# Mutating a minibinder against a Bacteroidales S9 peptidase

The target is the peptidase S9 prolyl oligopeptidase catalytic domain-containing protein from Bacteroidales.

Target sequence: MSSRPSFIVSVYPVVTMTDETIVHNRSRTALLGRHRKDTSLRRKLSMELDIPSDMPPVFLVNCLDDPTVDYRNSVVMDYALTESGIPHKYIQFPTGGHGFGASSPQADWFPLFLDWFESLTASGSGE

Starting binder: RRRYRPVTAEARTPSGILVRVTVIVDDDNDVVALIIHNALDADGVPLPQMPYQRRRDDDTVTVIVRILGPDGDVAEVRVPLR

Every structure and outcome here reflects how a computational model sees the interface, and none is a laboratory measurement.

## Step 1: R2->F/L47->D

Binder R2 forms a salt bridge with target E118, while binder L47 rests against target S27, A30 and L31. Consider R2->F/L47->D. Does it raise, lower, or preserve predicted binding?

Prediction: Lowers it sharply. The binder cannot be placed reliably, so the starting design remains the parent sequence. A charge on a largely nonpolar patch is a plausible cause, though neither mutation is tested alone.

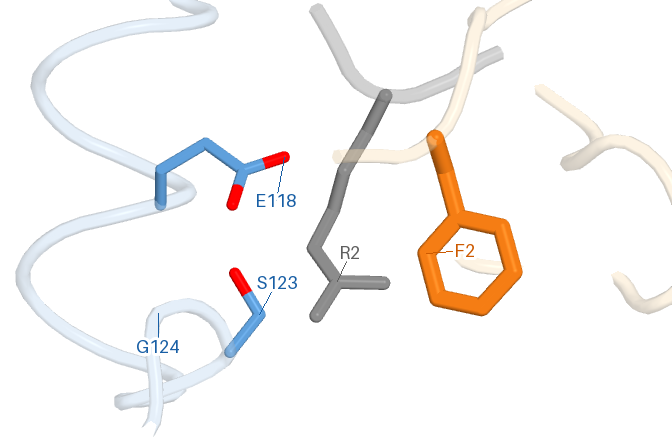
R2->F overlaid on the parent pose near target E118, S123 and G124, with the old side chain gray, the new one orange and target residues blue. In every panel, a dashed line is a polar contact in that particular model; some don't hold up in repeat predictions, and the text doesn't count them.

## Step 2: V32->N

Binder V32, on a strand, leans against target F117. Is V32->N an upgrade?

Prediction: No, more of a sidegrade, and it is not kept. N32 still meets F117 and makes a backbone hydrogen bond with target F7, but binder R2 loses its salt bridge. The changes may cancel.

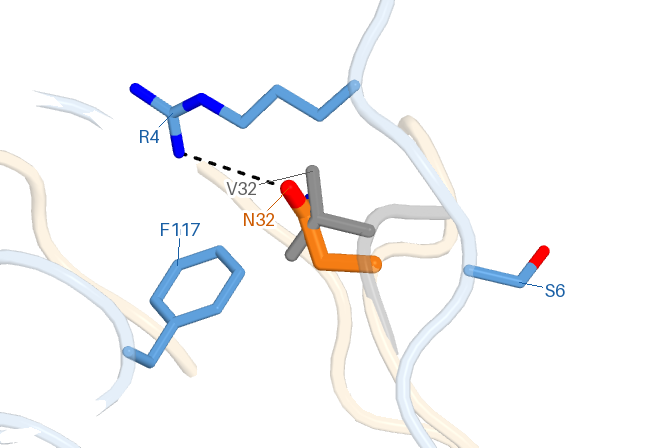
V32->N beside target R4, S6 and F117.

## Step 3: A33->G/L47->D

Binder A33 nestles against target F7 and F113, and binder L47 covers target S27, A30 and L31. Should we expect A33->G/L47->D to leave binding intact, or change it?

Prediction: Change it, much for the worse. No dependable pose emerges, and the pair is dropped. Both pairs containing L47->D behave this way, which casts suspicion on aspartate, although glycine could also loosen its strand.

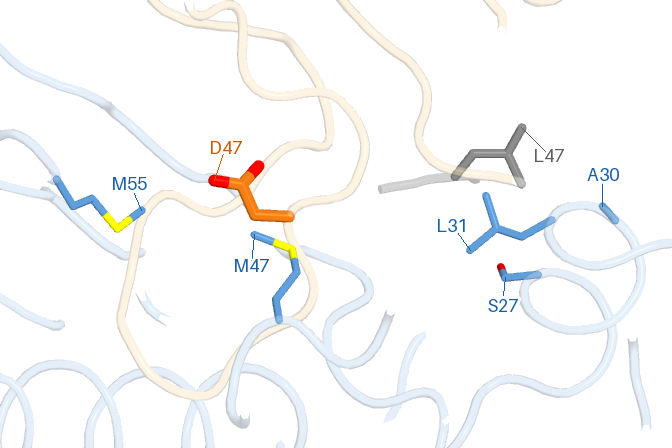
L47->D overlaid on the parent pose among target S27, A30, L31, M47 and M55.

## Step 4: L68->M

From a binder loop, L68 contacts target M47. Does L68->M raise, lower, or preserve modelled binding?

Prediction: Preserves it, and the parent sequence stands. M68 only grazes target L31 and L45, suggesting that the exact fit here matters little.

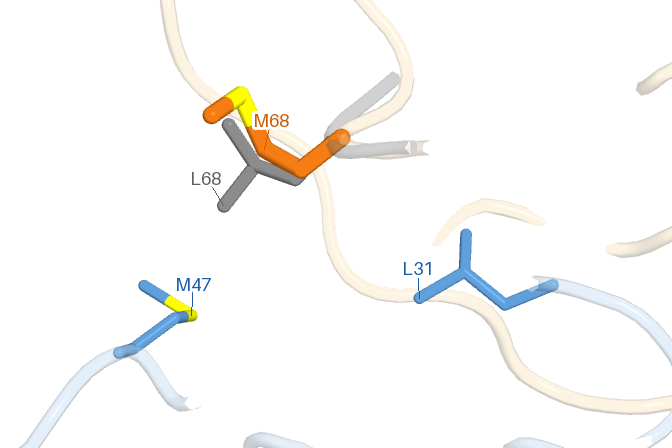
L68->M with target L31 and M47.

## Step 5: R2->Q/L47->Q

Binder R2 pairs with target E118, and binder L47 lies on the target helix carrying S27, A30 and L31. Is R2->Q/L47->Q an upgrade?

Prediction: No, a downgrade, so it is discarded. Q2 has no lasting contact, Q47 merely skims the helix, and binder I36 loses its backbone hydrogen bond to target V9. Even a neutral polar residue may be a poor substitute for leucine here.

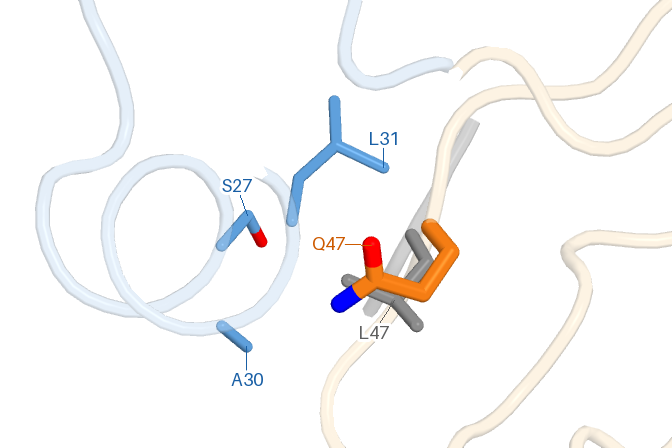
L47->Q facing target S27, A30 and L31.

## Step 6: R2->K

Binder R2 offers its positive charge to target E118. Should we expect R2->K to leave binding intact, or change it?

Prediction: Leave it intact, with no change of parent sequence. K2 hardly reaches E118, so the salt bridge looks dispensable. That points toward position 47 in steps 1 and 5.

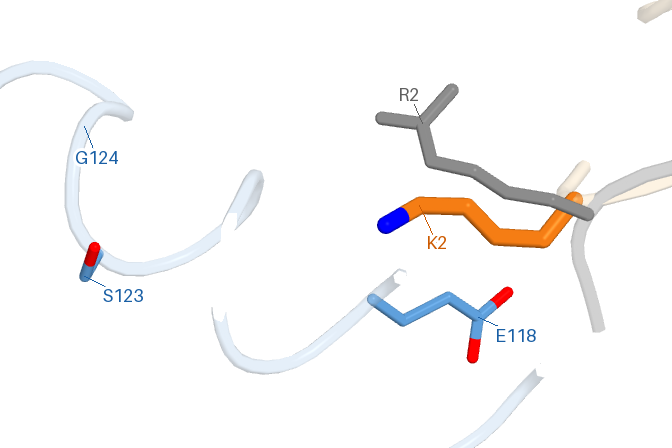
R2->K near target E118, S123 and G124.

## Step 7: L34->A

The backbone of binder L34 hydrogen-bonds to target F7 and V9. Consider L34->A. Does predicted binding rise, fall, or hold?

Prediction: It holds, and the mutation is set aside. A34 lightly touches target F7, I8 and V9, and binder R2 loses its salt bridge. A position that works mainly through its backbone may not need a large side chain.

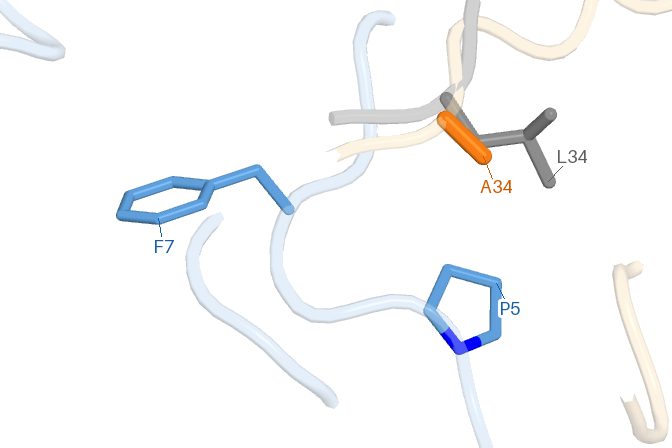
L34->A beside target P5 and F7.

## Step 8: Y4->E/I24->M

Binder Y4 lies against target F117 and E118, and binder I24 against target F110. Is Y4->E/I24->M an upgrade?

Prediction: No, a sidegrade that is not carried forward. E4 retains F117 but brings a like charge near E118, M24 brushes target L114, and binder R2 loses its salt bridge. A new contact between binder P48 and target M47 may compensate.

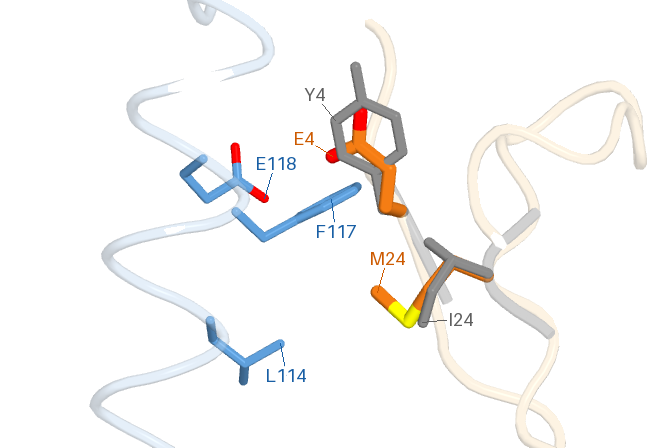
Y4->E/I24->M near target L114, F117 and E118, with the old binder overlaid on the new pose.

## Step 9: S15->R

Binder S15 sits in a loop with no consistent target contact. Should we expect S15->R to leave binding intact, or change it?

Prediction: Change it, for the better, giving a new parent sequence. R15 finds no steady partner either, and binder R2 loses its salt bridge to target E118. The contacts do not explain this gain.

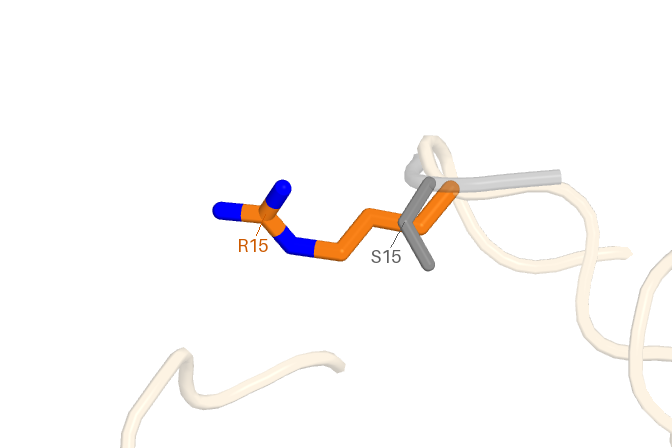
S15->R, with no target residue close enough to draw.

## Step 10: L34->I/I35->P

In this parent sequence, binder L34 shares a backbone hydrogen bond with target F7, and binder I35 presses on target V9. Does L34->I/I35->P raise, lower, or preserve computed binding?

Prediction: Lowers it, and neither mutation is kept. I34 meets target P5 in place of the F7 bond, P35 contacts target V9 and W109, and binder I24 gains target F113. Proline lacks an amide hydrogen and restricts the backbone, so it may distort the strand pairing.

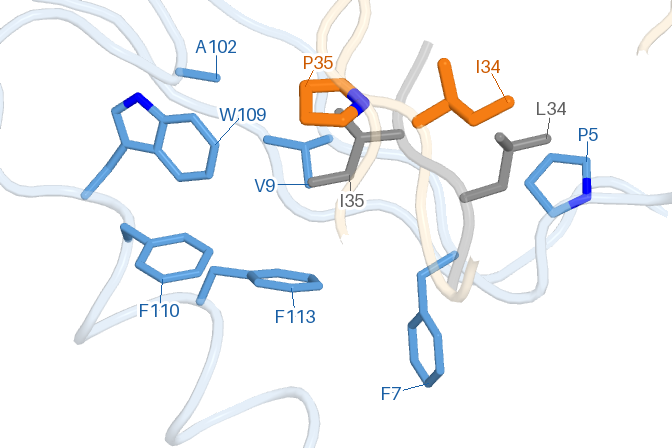
L34->I/I35->P among target P5, F7, V9, A102, W109, F110 and F113.

## Step 11: H37->G

Binder H37, in the loop just past the pairing strand, has no regular target partner. Is H37->G an upgrade?

Prediction: Yes, an upgrade, and it joins the parent sequence. G37 grazes target V11, while binder I35 gains target G101. Removing histidine may let the end of the strand settle against the target.

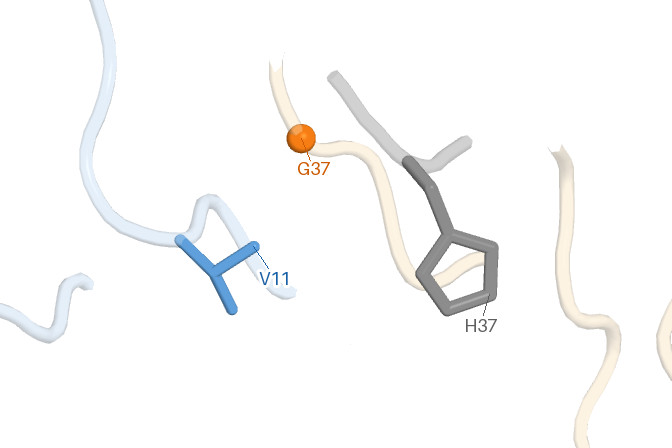
H37->G next to target V11.

## Step 12: Q49->R

Binder Q49, on a strand, makes only glancing contact with target M47. Should we expect Q49->R to leave binding intact, or change it?

Prediction: Change it, for the worse, so glutamine stays. R49 still only grazes M47. Binder P70 gains target H35, while binder I35 loses target G101. A charge may be unwelcome near methionine, but the contacts give little evidence.

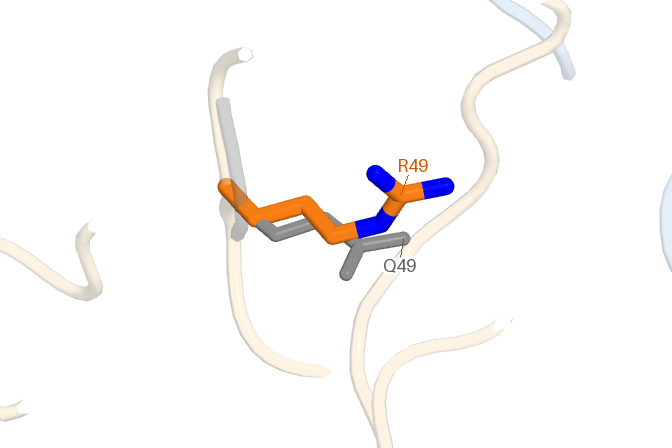
Q49->R, with no target residue within drawing range.

## Step 13: G37->K

Binder G37 just reaches target V11. Consider G37->K. Does it raise, lower, or preserve predicted binding?

Prediction: Preserves it, and glycine stays. K37 rests on V11, while binder Y4 and I35 lose packing against target E118 and G101, respectively. Since lysine fits, small size alone seems not to explain step 11.

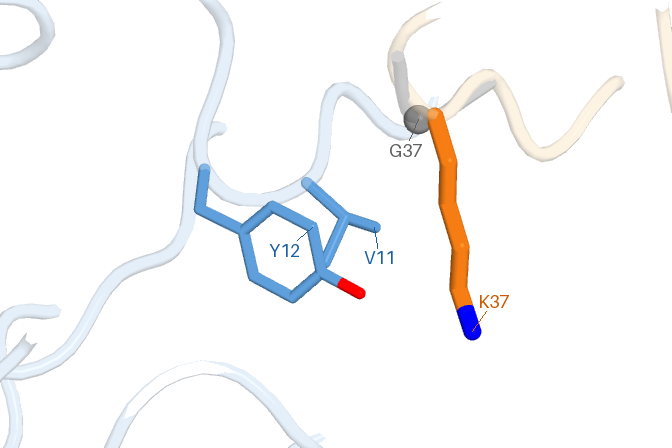
G37->K beside target V11 and Y12.

## Step 14: I35->P/Q49->E

Binder I35 sits among target V9, V11, G101 and W109, and binder Q49 brushes target M47. Is I35->P/Q49->E an upgrade?

Prediction: No, a large downgrade, and it is dropped. P35 keeps only a faint touch on V9, and E49 has no stable contact. Despite some new packing elsewhere, binder N38 and Y4 lose their hydrogen bonds to target Y12 and E118, respectively. Proline again may disturb the strand, though glutamate could share the blame.

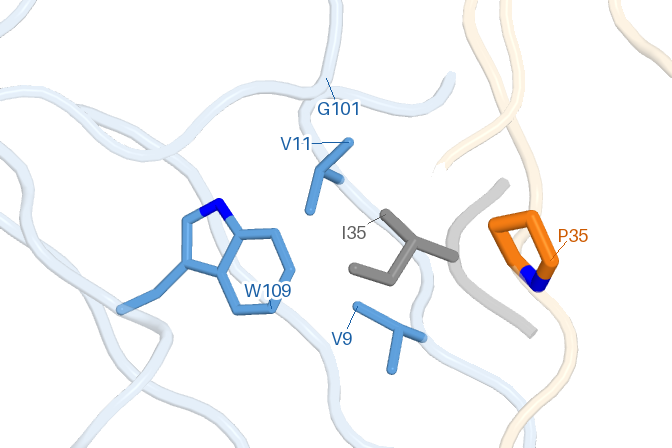
I35->P among target V9, V11, G101 and W109.

## Step 15: I36->L/Q49->L

Binder I36 pairs through its backbone with target V9 and V11, and binder Q49 skims target M47. Should we expect I36->L/Q49->L to leave binding intact, or change it?

Prediction: Change it, for the better, and both enter the parent sequence. L36 keeps the backbone bonds and adds packing against target I8. L49 still only skims M47, and binder I35 loses target G101. Better nonpolar fit is plausible, but neither leucine can be credited alone.

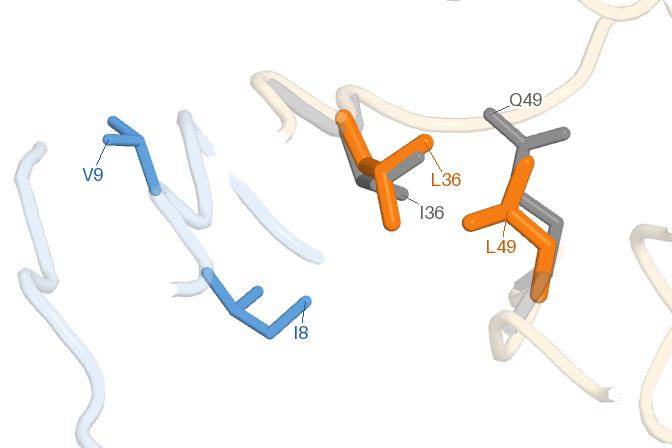
I36->L/Q49->L with target I8 and V9.

## Step 16: R66->P

Binder R66 lies on a strand and has no persistent target contact. Does R66->P raise, lower, or preserve modelled binding?

Prediction: Lowers it, so arginine stays. P66 also lacks a partner, yet binder L47 shifts from target S27 to A30, binder Y52 gains target I8, and binder Y4 loses its hydrogen bond to target E118. Proline may deform the sheet that supports the interface.

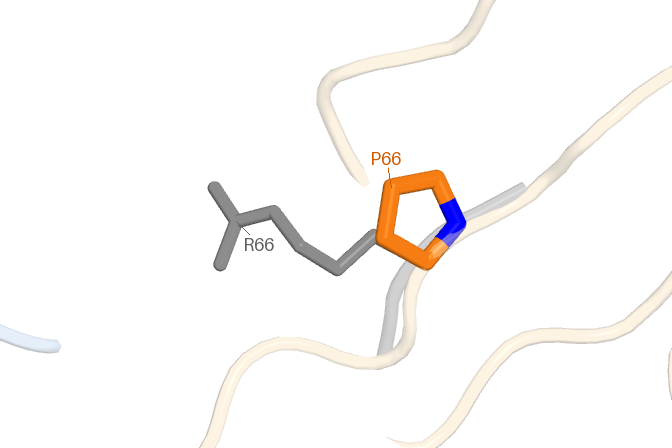
R66->P, with no target residue near enough to show.

## Step 17: R2->K/I35->V

Binder R2 now scarcely meets target E118, while binder I35 contacts target V9 and W109. Is R2->K/I35->V an upgrade?

Prediction: Yes, an upgrade, and both are kept. K2 and V35 retain those contacts, and binder I24 gains target F113. R2->K alone is neutral in step 6, hinting that the smaller valine allows a closer fit, though the parent sequence has since changed.

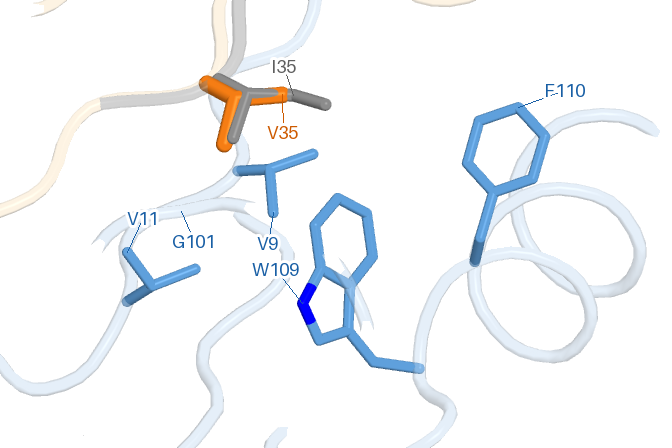
I35->V among target V9, V11, G101, W109 and F110.

## R2->K/S15->R/I35->V/I36->L/H37->G/Q49->L

Step 17 gives the best design overall, predicted to be far better than the start and to form a confidently modelled interface.

Final binder: RKRYRPVTAEARTPRGILVRVTVIVDDDNDVVALVLGNALDADGVPLPLMPYQRRRDDDTVTVIVRILGPDGDVAEVRVPLR

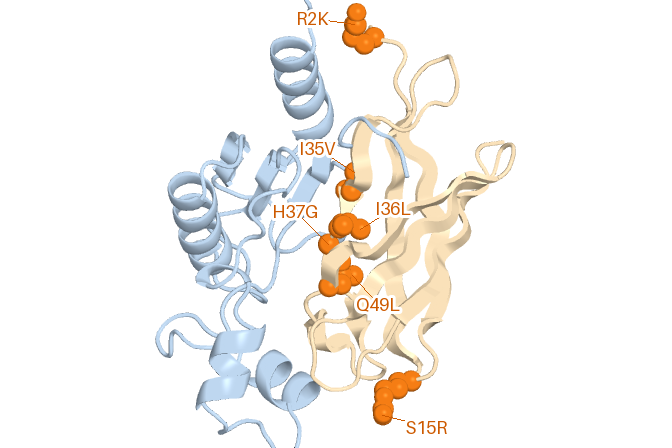
The final complex, with the target pale blue, the binder pale orange and side chains that differ from the start as orange spheres.

## What does this target want from a binder?

The predictions favor a binder strand, positions 32 to 36, whose backbone pairs with target F7, V9 and V11. Modest nonpolar side chains suit it: A33 against target F7 and F113, V35 against target V9 and W109, and leucine at 36. Just beyond, glycine or lysine appears preferable to histidine at 37, and binder N38 hydrogen-bonds to the backbone of target Y12 and V14.

Nonpolar packing flanks this strand. Binder V45, P46, L47 and P48 cover the patch around target V14, S27 and L31, while binder Y4 and I24 meet the target helix bearing F110, F113, L114 and F117. Binder positions 2, 4, 24, 32, 34 and 68 each tolerate some change. Arginine is favored at 15, for reasons the contacts leave open.

The predictions argue against aspartate or glutamine at binder position 47, charge at 49, and proline at strand positions 35 and 66. Of these, only Q49->R and R66->P are tested alone, so the other warnings are inferred from paired mutations.